User: The target is a GH36 C-terminal domain-containing protein from unclassified Streptomyces.

Target sequence: MQHGHRYRLLAPGDGALTAVQYVDLGADRTVVLLWRLSASFGPAHPPLRLRGLDPGARYRDEDIAAECSAATLAGVGLTVPGLSEGDCASALVRLRRMV

Starting minibinder: SNKANLERQAEAMAAMIEELGDPEAFVDALEDDFGFTVTSKGEDSYEFEIEDDDDGITIKIYIIRKGNTIIITLRSTEGDEVYEVTARVRISSS

The predicted pose of the binder on its target:
Amino acid sequence: MQHGHRYRLLAPGDGALTAVQYVDLGADRTVVLLWRLSASFGPAHPPLRLRGLDPGARYRDEDIAAECSAATLAGVGLTVPGLSEGDCASALVRLRRMV
Amino acid sequence: SNKANLERQAEAMAAMIEELGDPEAFVDALEDDFGFTVTSKGEDSYEFEIEDDDDGITIKIYIIRKGNTIIITLRSTEGDEVYEVTARVRISSS
Repeated sequence: MQHGHRYRLLAPGDGALTAVQYVDLGADRTVVLLWRLSASFGPAHPPLRLRGLDPGARYRDEDIAAECSAATLAGVGLTVPGLSEGDCASALVRLRRMV
Repeated sequence: SNKANLERQAEAMAAMIEELGDPEAFVDALEDDFGFTVTSKGEDSYEFEIEDDDDGITIKIYIIRKGNTIIITLRSTEGDEVYEVTARVRISSS
């Protein structure tokens, strides 16, 4: 993905979470990293509206065998399961476009 | 700081670098988007730091490239508790 696009979905600041998305040029793959230093604000985050996707496609997270349309990922957003409680929490989401 | 959470962070960062195929794209994001301060930068090594004064948490990140292997070490300090974890990933040569 070194030739793709990087999107800042949540910025460092008053919030507890940072979220960054990378997507390749063909929109075949995208990866999102969520990261939190301090648990002062709790584990909640807004739905993450992904960018740079193929609007007519569906995407699959092969790690959890889940899929979602690009329209839902961009319009409603992604809520990341498994973001742990406490300080230094993180989550990595990897999605691949379905043929 | 929870050591298990720190281990998950190191593994997630290593996996991110593997997905990108290049540590530099992630290194740029650490400063630009994650708010880390670059404390050292060399040809094959990077050092970052971030602090939260209100909670007393400091995270240091060390990233070293040895050929196609990227070694990531995270060290957390929270009061008297210090944890250090390391993750490794292989990337494609370019």

All structures and changes in binding here are computed, not measured.

Round 1 is Q9V/I50E. Any predicted binding penalty?

Model: Yes, a penalty. Valine cannot keep binder Q9's hydrogen bonds to target W35 and the C88 backbone. Binder I50 rests against target W35 and L37, whereas glutamate finds no stable partner, perhaps because charge suits that hydrophobic patch poorly. Either mutation could be responsible.

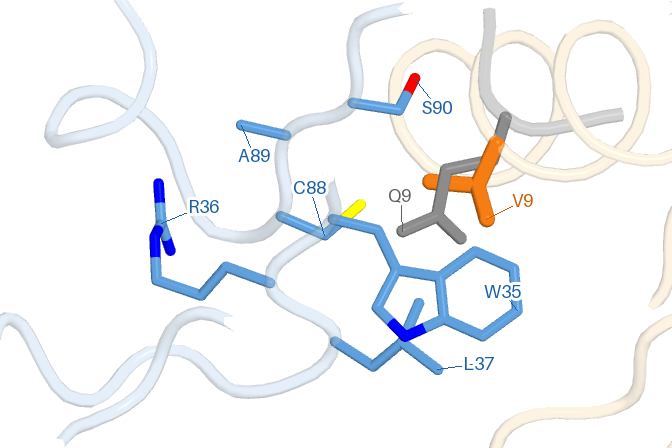
Q9V near target W35, C88 and S90, with the old side chain gray, the new one orange and target residues blue. Throughout, dashed lines are the polar contacts of just the one model drawn; some don't hold up in repeat predictions, and the text doesn't count them.

User: Assume A12P/L20I is introduced instead. Is binding predicted to drop?

Model: Yes, it's predicted to drop sharply. Binder A12 only grazes the target; proline reaches target S90 and A91 but may distort the binder's first helix. Position 20 keeps target Y22 while losing its backbone hydrogen bond to M1, and binder N5 and Q9 also lose hydrogen bonds.

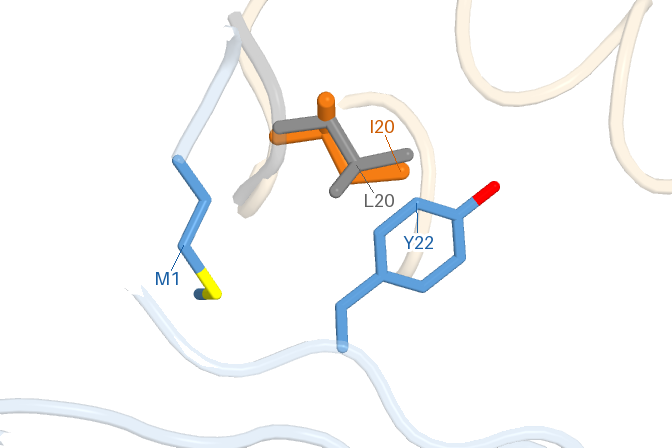
L20I beside target M1 and Y22.

User: Following Q9M/L20F, how does the binder compare with the parent sequence?

Model: It's predicted to bind comparably, so the parent sequence stays. Methionine still lies against target W35, C88 and S90, exchanging glutamine's hydrogen bonds for a backbone bond to S90. Phenylalanine loses the backbone bond to target M1 but touches M1, Q2 and Y22. These trades may cancel.

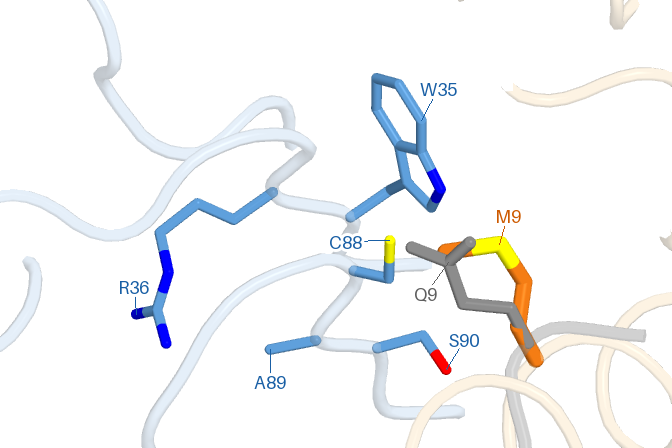
Q9M among target W35, C88 and S90.

User: Any predicted penalty from E19W/L20M?

Model: Yes, there is one. Binder E19 forms salt bridges with target R29 and R94. Neutral tryptophan gives those up for contact with target Y22, V23, D24 and V31, possibly a poor exchange. Methionine keeps target Y22 but loses the backbone bond to M1, so it may contribute.

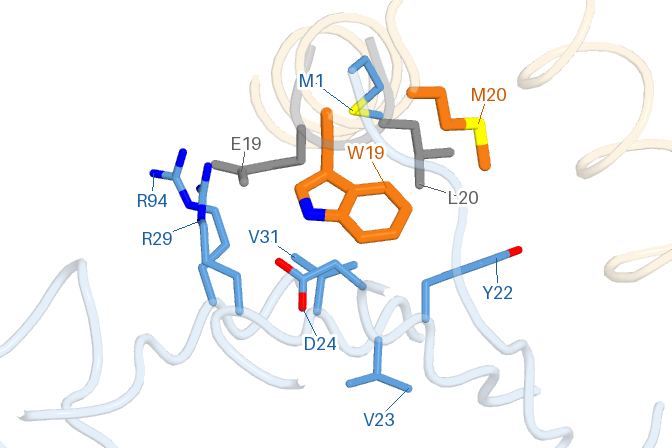
E19W/L20M with target M1, Y22, R29 and R94.

User: Suppose round 5 introduces N5K/L20Y. Is binding expected to fall?

Model: Yes, it's expected to fall steeply. In the parent sequence, binder N5 hydrogen-bonds to target S84 and the backbone of E85 and D87, while binder L20 meets target M1 and Y22. The mutant cannot be placed reliably, so no new contacts explain the loss.

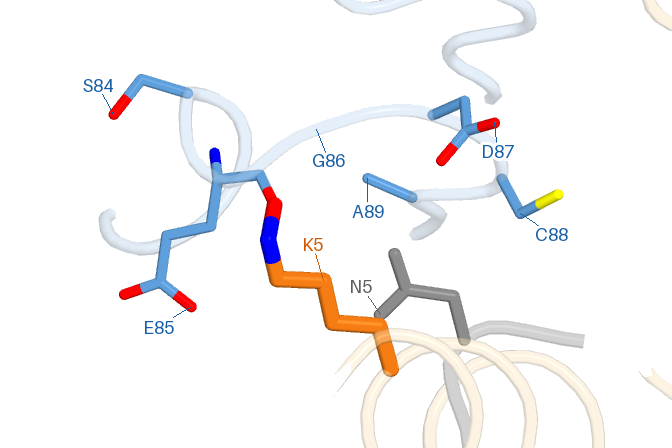
N5K with target S84, E85, D87 and C88.

User: After N5Y/E78L, how does binding compare with the parent sequence?

Model: It's predicted to be far worse. Tyrosine touches target A89 but loses asparagine's hydrogen bonds, and binder Q9 loses its own too. Leucine removes binder E78's negative charge from beside target D87 without forming a lasting contact. Any relief from repulsion seems outweighed by disruption around position 5.

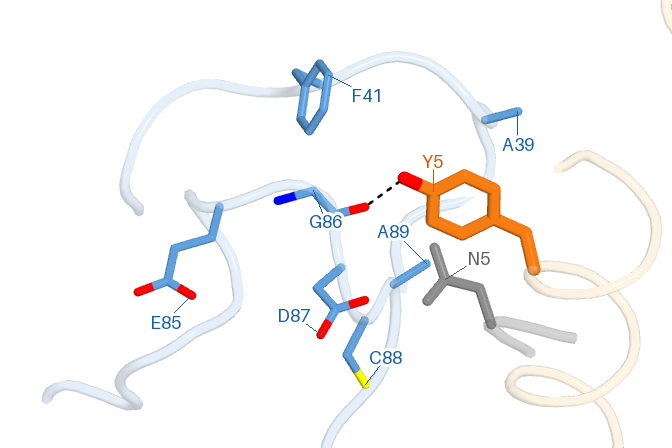
N5Y near target E85, D87, C88 and A89.

User: Does A25I/I50Q carry a binding penalty?

Model: None; it's a predicted bonus, and this becomes the parent sequence. In the binder's second helix, isoleucine adds packing against target Q2 and Y22, keeping the backbone bond to Y22 but not R6. On its second strand, Q50 stays against target L37 and hydrogen-bonds to W35, while binder Q9 switches its bond from W35 to the target's A89 backbone. Both added packing and rearranged bonding could help.

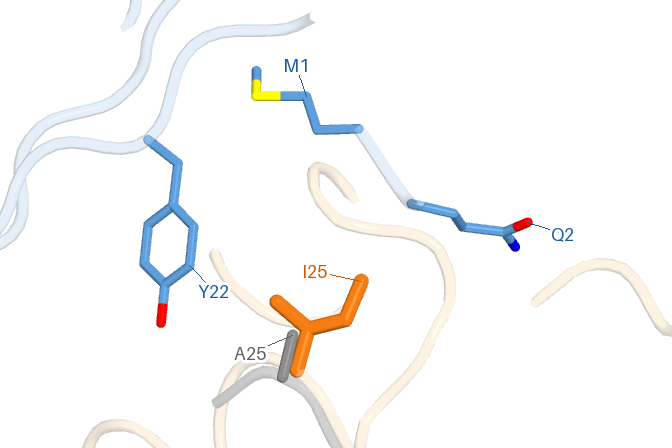
A25I beside target Q2 and Y22.

User: Assume M16F/D52S is added. Is binding predicted to drop?

Model: No, it's predicted to stay level, and neither mutation is kept. Phenylalanine retains binder M16's hydrophobic partners, target V31, L33 and L92, though not Y22. In a binder loop, serine keeps target L37 but loses aspartate's hydrogen bond to S38.

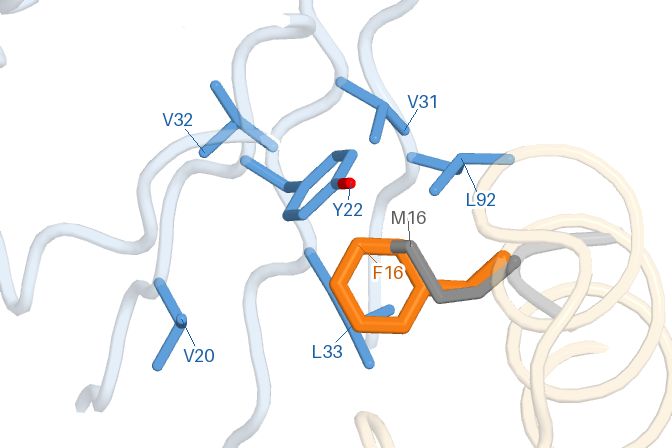
M16F with target Y22, V31, L33 and L92.

User: Following M16F/Q50N, how does the binder compare with the parent sequence?

Model: It's predicted to bind worse. Binder F16 makes the same contacts as in the previous round, but N50 hardly reaches target W35 and L37 and loses the hydrogen bond to W35. Asparagine is probably too short, though the mutation isn't tested alone.

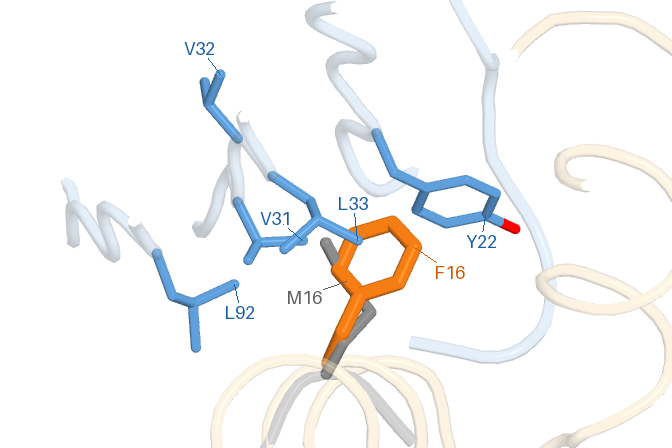
M16F beside target V31, L33 and L92.

User: Any binding penalty from D52S/D55K in round 10?

Model: None; predicted binding improves, and both mutations join the parent sequence. Binder D55 hydrogen-bonds to target S38; lysine still touches S38, but bonds to the A39 backbone and forms a salt bridge with D87. Binder S52 again keeps only target L37. Making this acidic binder loop less negative plausibly suits target D87, and both mutations do that.

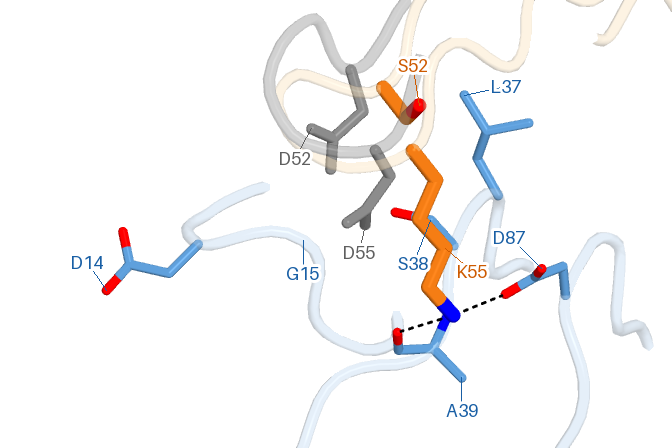
D52S/D55K with target L37, S38, A39 and D87.

User: If A12F/D54K is introduced, is binding predicted to weaken?

Model: Yes, it's predicted to weaken greatly. Unlike the small alanine, phenylalanine presses against target W35, S90, A91 and L92, while binder N5 and Q9 lose bonds to the target backbone, suggesting that bulk shifts the helix. Lysine also forfeits binder D54's hydrogen bond to target S38.

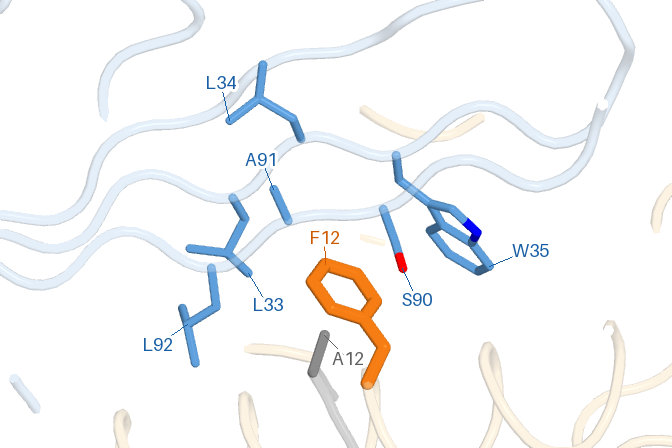
A12F among target W35, S90, A91 and L92.

User: With L20V/E51T, how does binding compare with the parent sequence?

Model: It's modelled as about equal, so the parent sequence stands. Valine preserves leucine's backbone bond to target M1 and its contact with Y22. Binder position 51 only brushes target L37 with either side chain, so little changes.

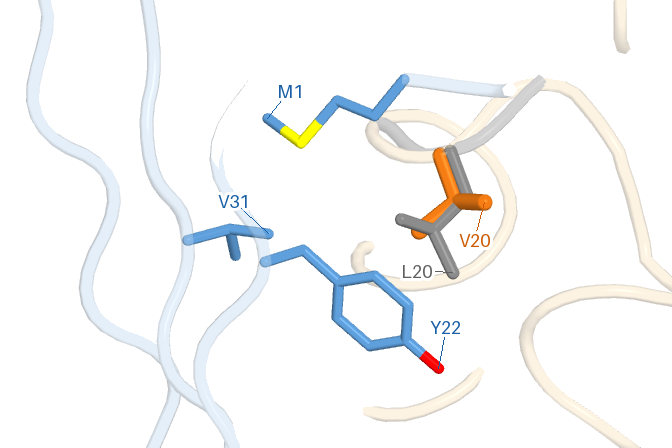
L20V near target M1 and Y22.

User: Is a penalty predicted for N5F/I25V?

Model: Yes, a large one. Phenylalanine meets target L37 and C88 but loses asparagine's bond to the D87 backbone, and binder Q9 loses its bonds to target C88 and A89. Valine still touches target Q2 and Y22, without the backbone bond. Every round replacing binder N5 fares badly, which points toward that position.

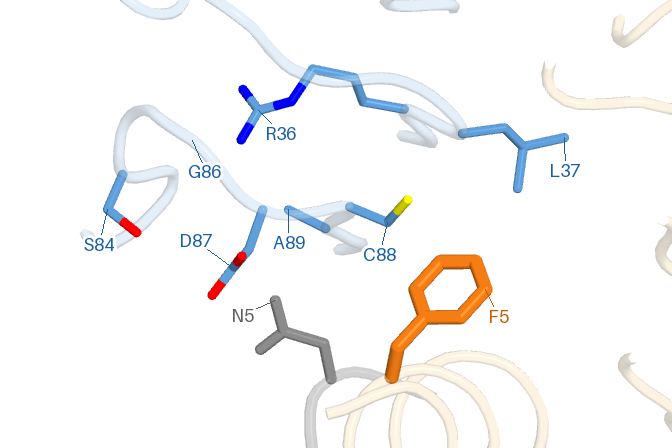
N5F with target L37, D87 and C88.

User: Assume F36I/D54E is made. Is binding expected to drop?

Model: Yes, it's expected to drop a long way. Isoleucine scarcely reaches target W35, which binder F36 leans on. Glutamate keeps binder D54's charge but loses its hydrogen bond to target S38. Shape and length may matter at these loop positions, even when the chemistry is similar.

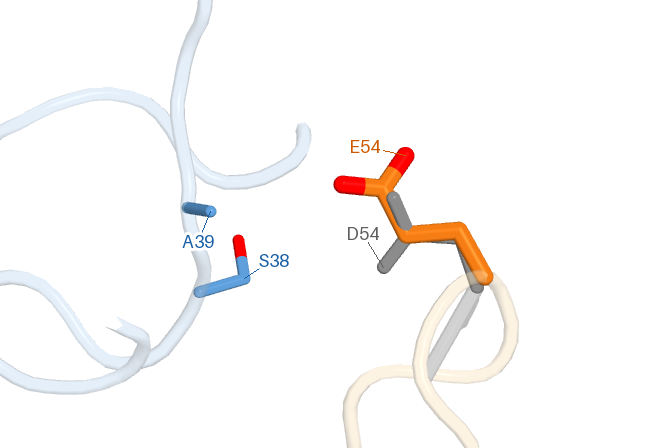
D54E beside target S38 and A39.

User: Following F34N/E51Q, how does the binder compare with the parent sequence?

Model: It's predicted to bind far worse. Binder F34 nestles among target T18, V20, L33 and W35, and the small, polar asparagine holds none of them. Binder position 51 has little contact to lose, so the vacated hydrophobic patch is the likelier cause.

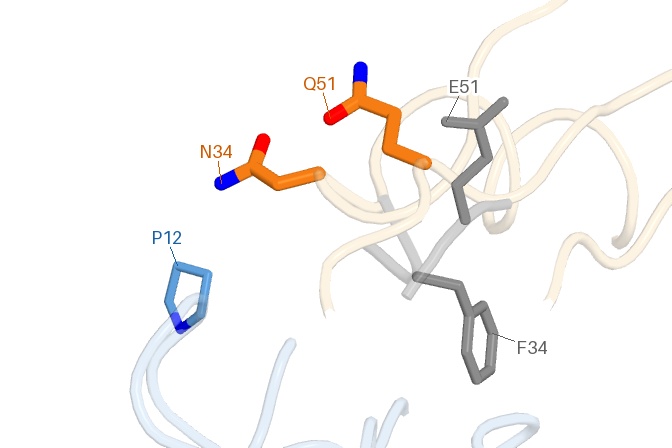
F34N/E51Q with target P12, the old binder superimposed on the new pose.

User: Any predicted penalty from A15N/S52L?

Model: Yes, a heavy one. Binder position 15 stays marginal, near target L92. Leucine adds target S38 to serine's contact with L37, but hydrogen bonds vanish between binder Q50 and target W35, and between binder Q9 and target C88. The larger side chains may disturb the fit, though their own contacts don't explain the loss.

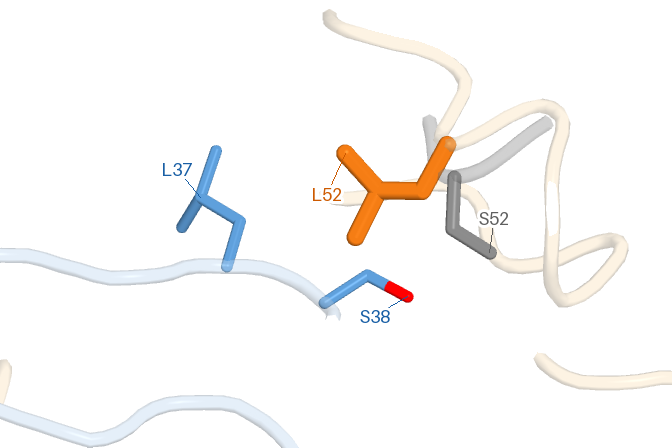
S52L beside target L37 and S38.

User: Which design is best overall, and what does this target want?

Model: The best carries A25I/I50Q/D52S/D55K and is predicted to bind far better than the start.

Its sequence: SNKANLERQAEAMAAMIEELGDPEIFVDALEDDFGFTVTSKGEDSYEFEQESDDKGITIKIYIIRKGNTIIITLRSTEGDEVYEVTARVRISSS

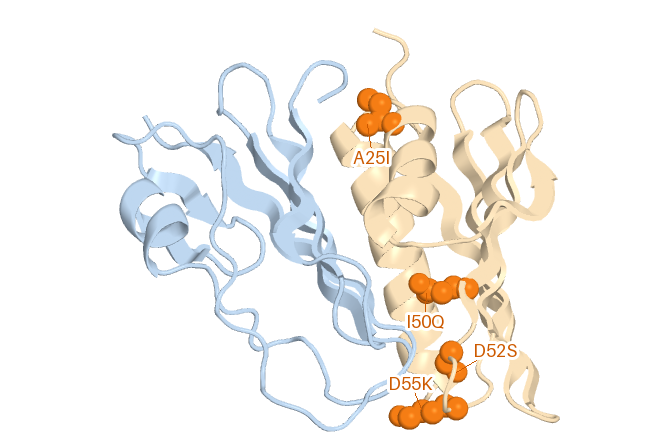
The final complex, with the target pale blue, the binder pale orange and the A25I/I50Q/D52S/D55K side chains as orange spheres.

Because mutations come in pairs, preferences at single positions are inferences. The predictions favor hydrophobic cover for the target's strands: binder F34 and F36 around target W35, a large nonpolar residue at binder 16 over target V31, L33 and L92, and nonpolar residues at binder 20 and 25 against target Y22.

Around that core, they favor polar side chains of matching length: binder N5 and Q9 for the target backbone from D87 to A89, binder Q50 for target W35, and binder D54 for target S38. Charges are best complementary, with binder E19 facing target R29 and R94, and binder K55 facing target D87.

They favor keeping binder positions 12, 15 and 52 small, and avoiding proline at 12, large residues at 5, glutamate or asparagine at 50, and loss of the aromatic rings at 34 and 36.